Side-chain substitutions in a minibinder against a bacterial DUF4442 protein

The target, a bacterial DUF4442 domain-containing protein: MLSQAFKQTLAMRIFTFFKIPLLSYCKPWVVKLEPNYCEAVIPLNKRTRNHVKSLYFGALAIGADMAAGAFLMDTIRRSGQKVGFIFKDFTADFLKLAKSDVHFICTEGKKVRAVVQKTIQTKKRANTTVNIIAKCPKASGDDIVARFTLTISVKALPL

The starting binder, 65 residues long: QSKEEKLAEILMKIAAYARDFFDEKAKEAAEAAGGDDEEEVEEKKDKIADEMMELFMELVEKFFN

This is the structural model for those sequences.
Amino acid sequence: MLSQAFKQTLAMRIFTFFKIPLLSYCKPWVVKLEPNYCEAVIPLNKRTRNHVKSLYFGALAIGADMAAGAFLMDTIRRSGQKVGFIFKDFTADFLKLAKSDVHFICTEGKKVRAVVQKTIQTKKRANTTVNIIAKCPKASGDDIVARFTLTISVKALPL
Amino acid sequence: QSKEEKLAEILMKIAAYARDFFDEKAKEAAEAAGGDDEEEVEEKKDKIADEMMELFMELVEKFFN
């Protein structure tokens, strides 16, 4: 018996294998993907660590991408439409060293669905900004180790 | 390593082998047609990769219904 989280993990790994190889390299897990809550994990190991054995800041950026991108991937797939996306801008605030597996949390699924619907309806590029936080439950419990913003830019594409 | 992680690893190995196999076939087909344009070969690889991605996504949907 396979959980919904594992099904979503496989979908993420398949998509990123073909489309975002660096994210695929990190071997991500989806813990939970609900309408307004995404929690995804990048494991801390030899693939993702920096020189002090915390999560490399590039892998932190990839994780933020993933947490917002999971809403995008789910929304676009459900729409049945071809929608291109990029990130227009990105901010990161690194607060603590990430000394264990890192959980990335985004709670703004509604904003992601709205921006996708907007580009589908208008056929024009549409943008929205979402917030992501990172935590290391094993090493630092509920402490936020990083905060991110991502501006998602989407454009409905011809079939 | 959990059973789920092992299954995911096996699935991704299959995807990697398939991509490598069809990348090779795309290159061979372009050479046989008298073309050796790197840009043309990459475009064909991209099309095949998109088709493979959709097939693997359908497999996941069907297998875990």

The site is mostly helical. It presents the target's hydrophobic Phe6, Leu10, Ala11, Ile14, Phe15, Phe17 and Phe18, along with the basic Lys7, Arg13, Lys19 and Arg77. Leu2 and Ser3 in a loop and Trp29 in a strand lie alongside. The binder meets this surface with two helices.

All structures and binding effects here are computed, not measured. Each mutant is built from the current lead, the best design so far, and compared with it.

1. E4R + A8D changes two residues in the binder's first helix, Glu4 and Ala8, which both rest against target Phe6. The mutant's predicted grip is far looser than before, and the model cannot place it reliably. Putting a carboxylate beside an aromatic ring may be costly, as may adding arginine near a basic surface, but the two effects cannot be separated.

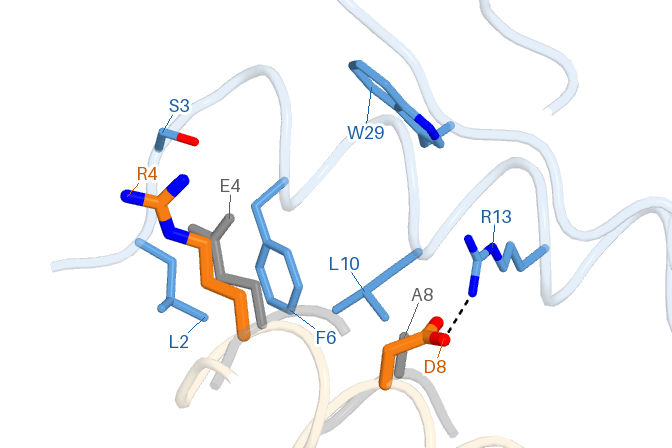
A8D and E4R near target Phe6, Leu10, Arg13 and Trp29, with old side chains gray, new ones orange and target residues blue. Here and below, any dashes link polar atoms that lie close in one sampled model; the text goes by what most predictions agree on, which may be fewer bonds.

2. M52L replaces the second helix's Met52, which lies against target Phe18. The mutant is predicted to be a better binder and becomes the current lead. Leu52 keeps that contact. Binder Met12 now reaches target Phe17 and binder Ala15 reaches Phe18, although binder Phe56 loses touch with Phe18. The shorter, less flexible leucine probably lets the helices settle more closely around these rings.

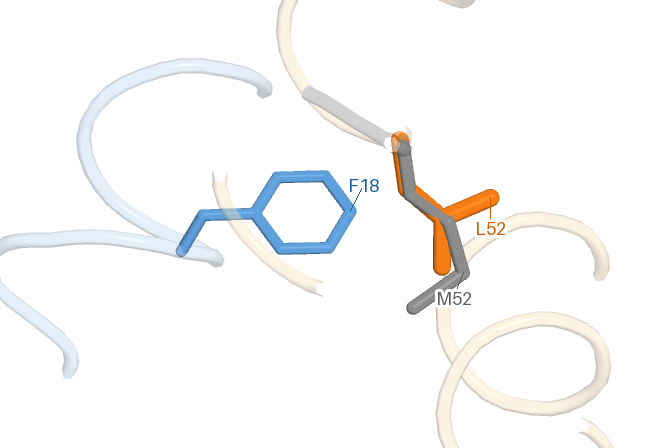
M52L beside target Phe18.

3. M57Q replaces binder Met57, which touches target Ala11, Ile14 and Phe15. Were the binder to take it on, the expected result would be little change in binding, so the lead stands. Gln57 still meets Ala11 and Ile14 and hydrogen-bonds to the Ala11 backbone, which may compensate for the lost Phe15 contact.

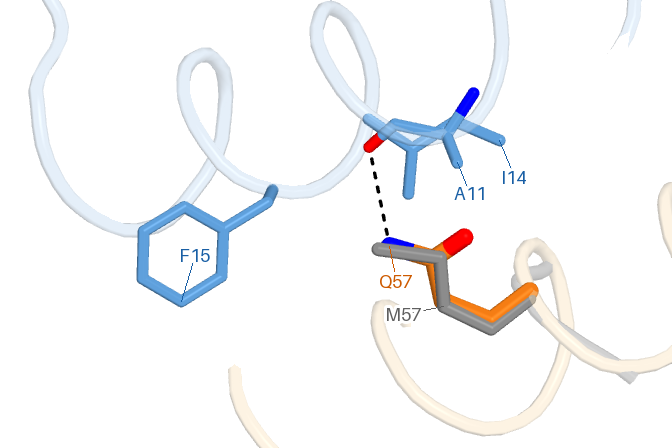
M57Q with target Ala11, Ile14 and Phe15.

4. M12E + F64L alters binder Met12, which covers target Arg13, Ile14 and Phe17, and binder Phe64, which sits on target Leu2 and Leu10. The modelled grip is much looser than the lead's. Glu12 forms salt bridges with target Arg13 and Lys27 but gives up the hydrophobic contacts, while Leu64 shifts to target Lys7, Leu10 and Ala11. Several existing polar links disappear. The likelier problem is at position 12, where exposed ion pairs may be a poor exchange for nonpolar packing.

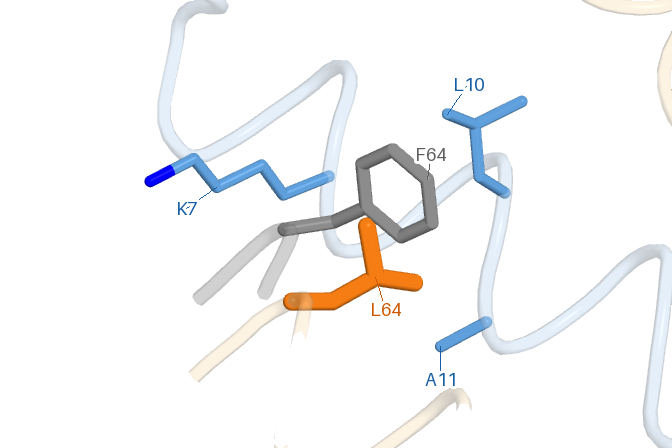
F64L with target Lys7, Leu10 and Ala11, the old binder laid onto the new pose.

5. E4D + F56Q + N65D changes binder Glu4, on target Phe6 and Trp29; Phe56, on target Ile14; and the terminal Asn65, which only grazes target Met1 and Lys7. This mutant is computed to be a far worse binder than the current lead. Asp4 and Gln56 keep the old partners, and Asp65 gains a salt bridge with Lys7, so the contacts do not explain the drop. One possibility is that an amide replaces a large hydrophobic ring poorly beside Ile14.

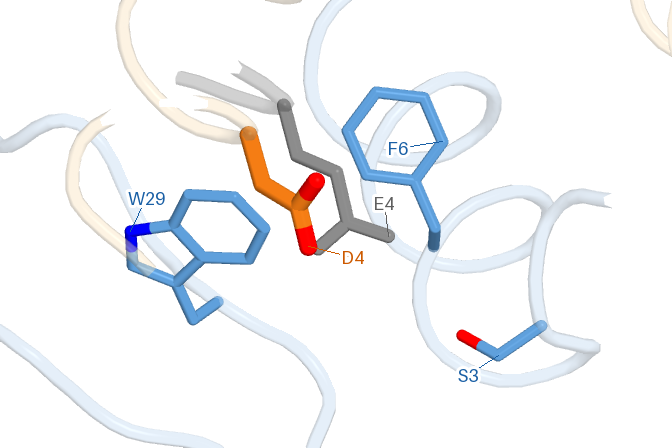
E4D with target Ser3, Phe6 and Trp29.

6. D50E + F56L + F64Y alters binder Asp50, paired with target Lys19; Phe56, on target Ile14; and Phe64, on target Leu2 and Leu10. Adopting these substitutions would bring a predicted loss of binding. Glu50 preserves the salt bridge, and Leu56 touches target Ile14 and Phe18. Tyr64 leaves the two leucines for target Gln4 and Lys7, hydrogen-bonding to Gln4. That move away from nonpolar surface could be responsible, as could the smaller side chain at 56.

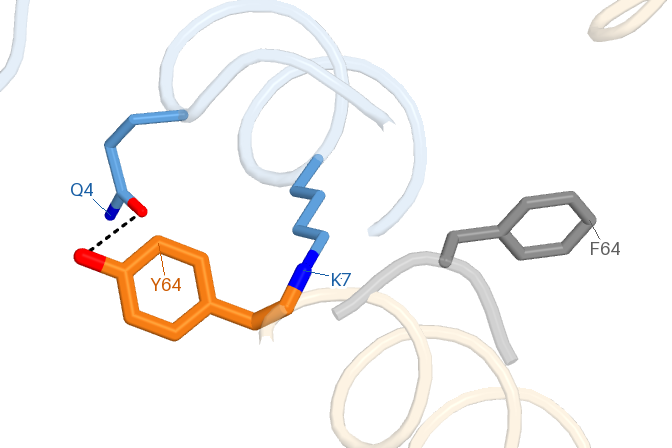
F64Y with target Gln4 and Lys7, the old binder laid onto the new pose.

7. A15M + D23Y enlarges binder Ala15, which faces target Phe17 and Phe18, and replaces Asp23, which has no lasting target contact. The predicted grip is tighter than before, and both substitutions enter the lead. Met15 spans target Ile14, Phe17 and Phe18. Binder Phe56 regains Phe18, while binder Met12 lets go of Ile14. Tyr23 remains off the interface, which suggests that methionine helps by filling space alanine left open, though neither change is tested alone.

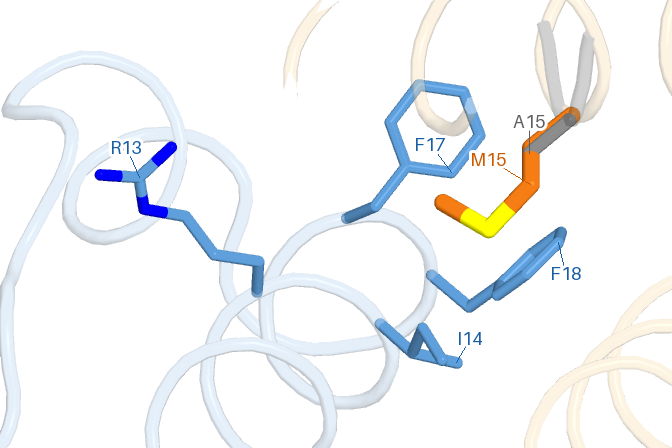
A15M among target Arg13, Ile14, Phe17 and Phe18.

8. M15K + F64I + N65K changes binder Met15, set among target Ile14, Phe17 and Phe18; Phe64, now on target Leu2 and Lys7; and Asn65, which brushes target Met1. The mutant is predicted to bind far worse than the current lead, and no dependable arrangement of the complex emerges. Lysine resembles methionine in length, but would carry a charge into a hydrophobic cluster. That is a plausible cause, although the other substitutions may contribute.

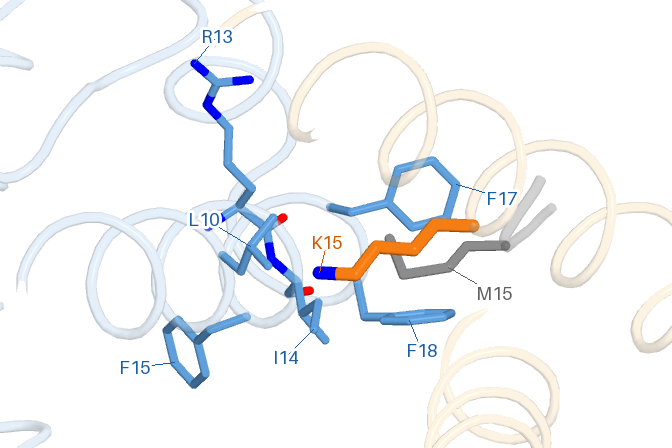
M15K near target Ile14, Phe17 and Phe18, the mutant laid onto the earlier design's pose.

9. V41I + V60M replaces binder Val41, which makes no consistent target contact, and Val60, which touches target Leu10 and Ile14. Taking on the pair would leave modelled binding about the same, and it is not kept. Ile41 stays clear of the target, while Met60 adds target Ala11 to valine's partners. Position 60 appears to have room for a longer side chain without needing one.

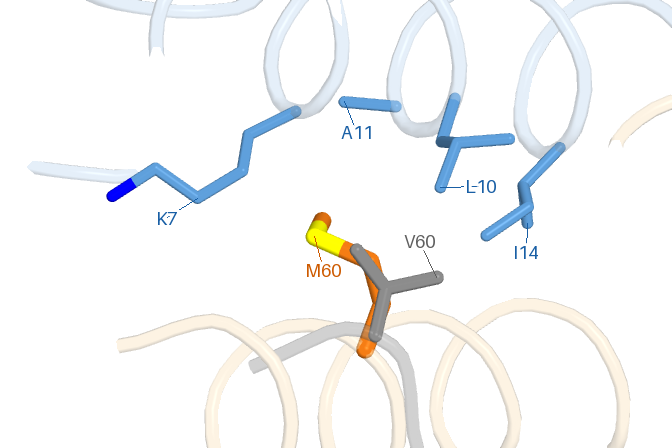
V60M with target Lys7, Leu10, Ala11 and Ile14.

10. L52E replaces binder Leu52, which lies against target Phe18. The computed grip is looser than the lead's. Glu52 still reaches Phe18, but binder Phe56 no longer does. Since methionine and leucine both do better here, the likely cost is placing a carboxylate, which prefers water, against an aromatic ring.

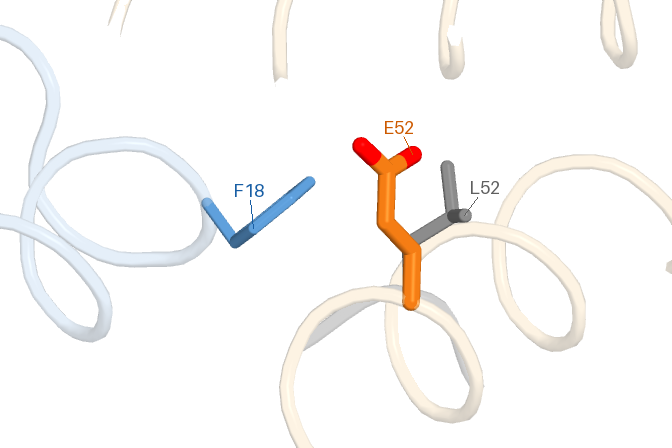
L52E beside target Phe18.

11. A8M + M53I + V60M changes binder Ala8, which only skims target Phe6, Leu10 and Arg13; Met53, on target Phe15, Phe18 and Lys19; and Val60, on target Leu10 and Ile14. The mutant is predicted to be a better binder, and all three substitutions pass into the lead. Met8 extends across target Phe6, Thr9, Leu10, Arg13 and Trp29. Ile53 trades Phe15 for Ile14, and Met60 meets Leu10 and Ala11. Binder Glu4 gains hydrogen bonds to target Ser3, while binder Glu5 and Glu9 lose their polar links. Because V60M made little difference in mutant 9, the broad packing of Met8 is an attractive explanation, though it is not isolated.

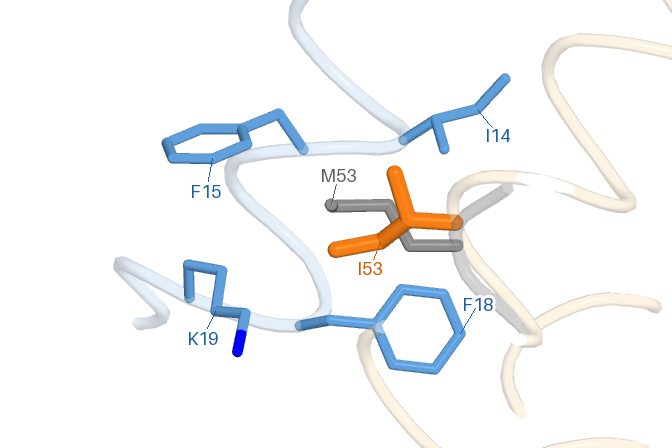
M53I with target Ile14, Phe15, Phe18 and Lys19.

12. I53M reverts binder Ile53, which touches target Ile14, Phe18 and Lys19. Were the binder to take it on, predicted binding would hardly change, so isoleucine stays. Met53 recovers target Phe15 in place of Ile14, which binder Met60 now covers. Either hydrophobic residue seems to serve, strengthening the inference that A8M drives the preceding gain.

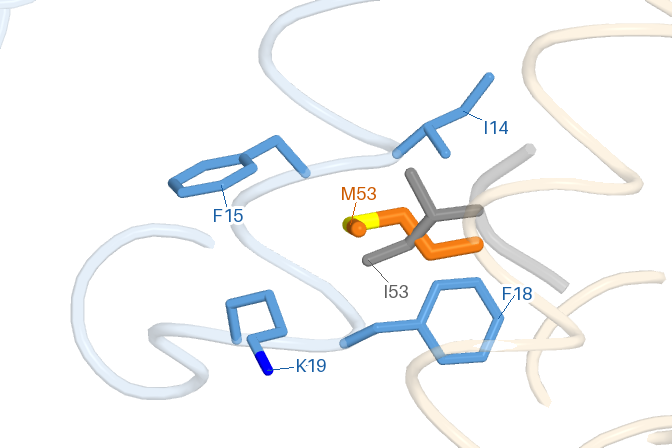
I53M with target Ile14, Phe15, Phe18 and Lys19.

13. I53P + M60L alters binder Ile53, on target Ile14, Phe18 and Lys19, and Met60, on target Leu10 and Ala11. The modelled grip is looser than before. Pro53 retains Ile14 and Phe18, but Leu60 only just reaches Leu10, and binder Glu4 loses its hydrogen bonds to target Ser3. Proline lacks the backbone NH that a helix needs and may distort the second helix. The thinner contact at 60 could also matter.

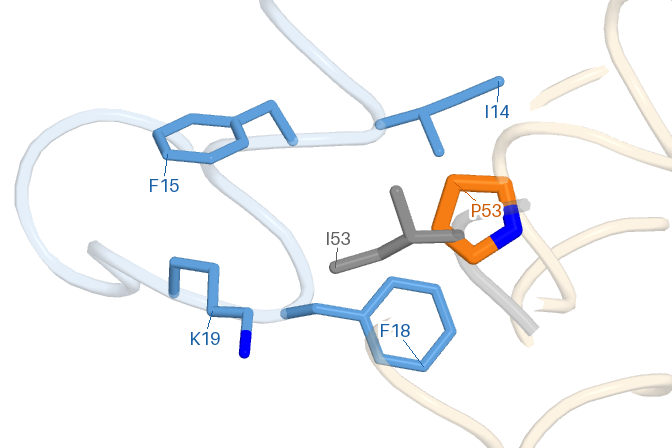
I53P with target Ile14, Phe15, Phe18 and Lys19.

14. D50Y + N65K replaces binder Asp50, the salt-bridge partner of target Lys19, and Asn65, which grazes target Lys7. The mutant is expected to be a worse binder than the current lead. Tyr50 finds no stable partner, Lys65 remains marginal, and binder Met15 slips off target Phe18. Removing an ion pair and adding positive charge near Lys7 probably both suit this basic site poorly.

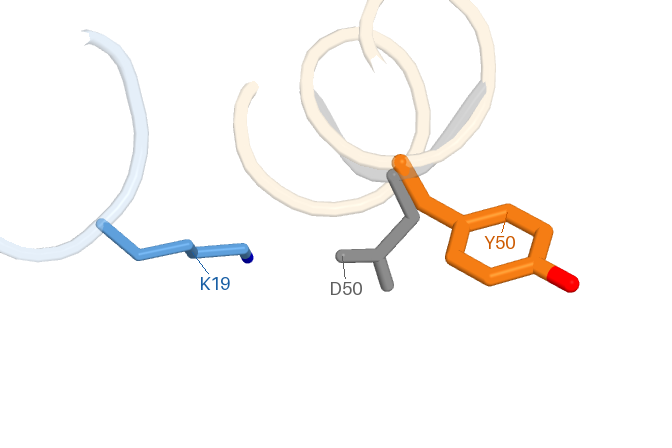
D50Y near target Lys19.

15. L7I + M60F + N65G changes binder Leu7, on target Leu2 and Phe6; Met60, on target Leu10 and Ala11; and Asn65, in faint contact with target Lys7. Adopting them would give essentially no change in computed binding, and the lead stands. Ile7 keeps only Phe6, Phe60 lies on target Leu10 and Ile14, and Gly65 barely engages. Position 60 again seems tolerant of hydrophobic side chains of different sizes.

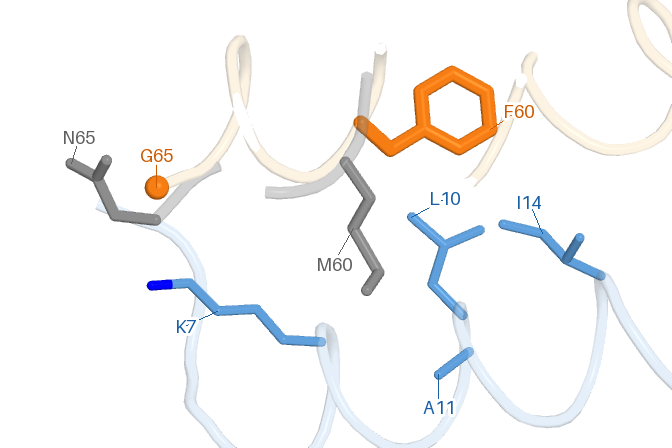
M60F and N65G with target Lys7, Leu10, Ala11 and Ile14.

16. M57L + F64L replaces binder Met57, on target Ala11, Ile14 and Arg77, and Phe64, on target Leu2 and Leu10. The predicted grip is about as tight as before, and the pair is not carried forward. Leu57 keeps Ala11 and Ile14, and Leu64 keeps Leu2, apparently enough nonpolar contact at both places. Tolerance of F64L here points toward M12E as the main liability in mutant 4, although the backgrounds differ.

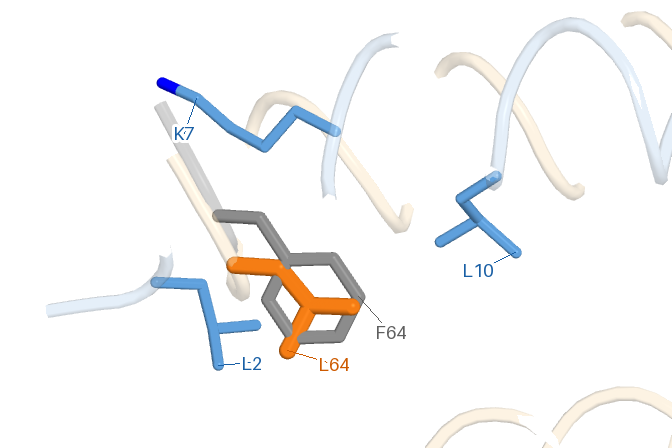
F64L with target Leu2, Lys7 and Leu10.

17. M15E + D50Y changes binder Met15, among target Ile14, Phe17 and Phe18, and Asp50, paired with target Lys19. The mutant is predicted to bind far worse than the current lead, and its position on the target is uncertain. D50Y accompanied a milder loss in mutant 14, so Glu15 probably adds much of the damage. With mutant 8, this suggests that the hydrophobic cluster rejects charge of either sign.

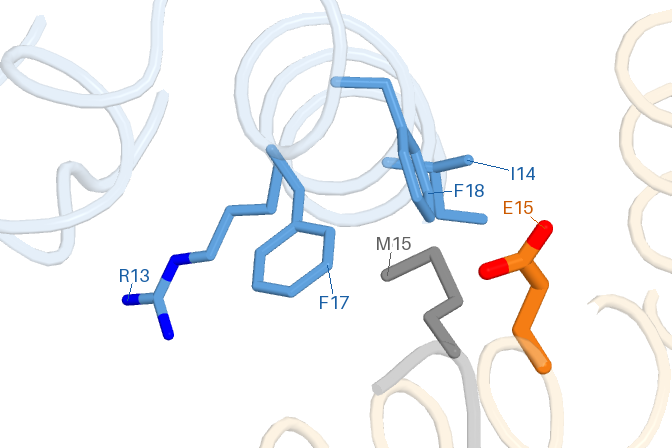
M15E near target Arg13, Ile14, Phe17 and Phe18.

The best design is mutant 11, which carries A8M + A15M + D23Y + M52L + M53I + V60M relative to the start. It is predicted to bind far better than the starting design, with a confidently modelled interface.

Its sequence is: QSKEEKLMEILMKIMAYARDFFYEKAKEAAEAAGGDDEEEVEEKKDKIADELIELFMELMEKFFN

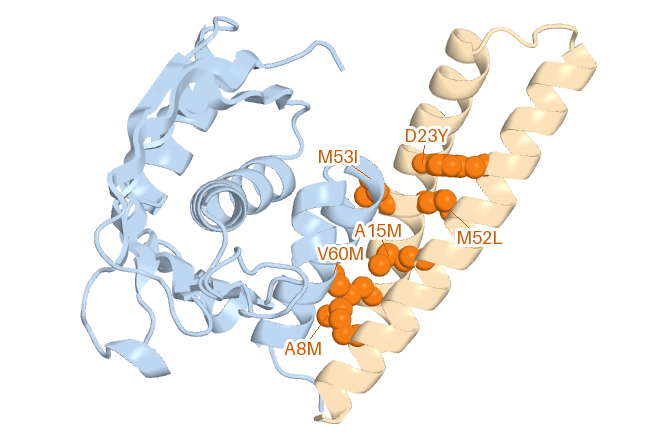
The final complex, with the target pale blue, the binder pale orange and side chains that differ from the start as orange spheres.

The predictions favor a continuous hydrophobic face on both binder helices. On the first, methionines at 8, 12 and 15 cover the target from Phe6 and Trp29 to Phe17 and Phe18, supported by binder Leu7 and Leu11. On the second, they favor leucine at 52 against target Phe18, isoleucine or methionine at 53, and retaining Phe56 against target Ile14 and Phe18. There is more latitude at binder positions 57 (methionine, leucine or glutamine), 60 (valine, methionine or phenylalanine) and 64 (phenylalanine or leucine). At the rim, the favored design keeps binder Asp50 paired with target Lys19 and binder Glu4 hydrogen-bonded to target Ser3.

The predictions disfavor charge at binder positions 8, 12, 15 and 52, glutamine at 56 and proline at 53, though of these only position 52 is tested alone. For this target, they favor filling space against its nonpolar side chains over trading that packing for new salt bridges.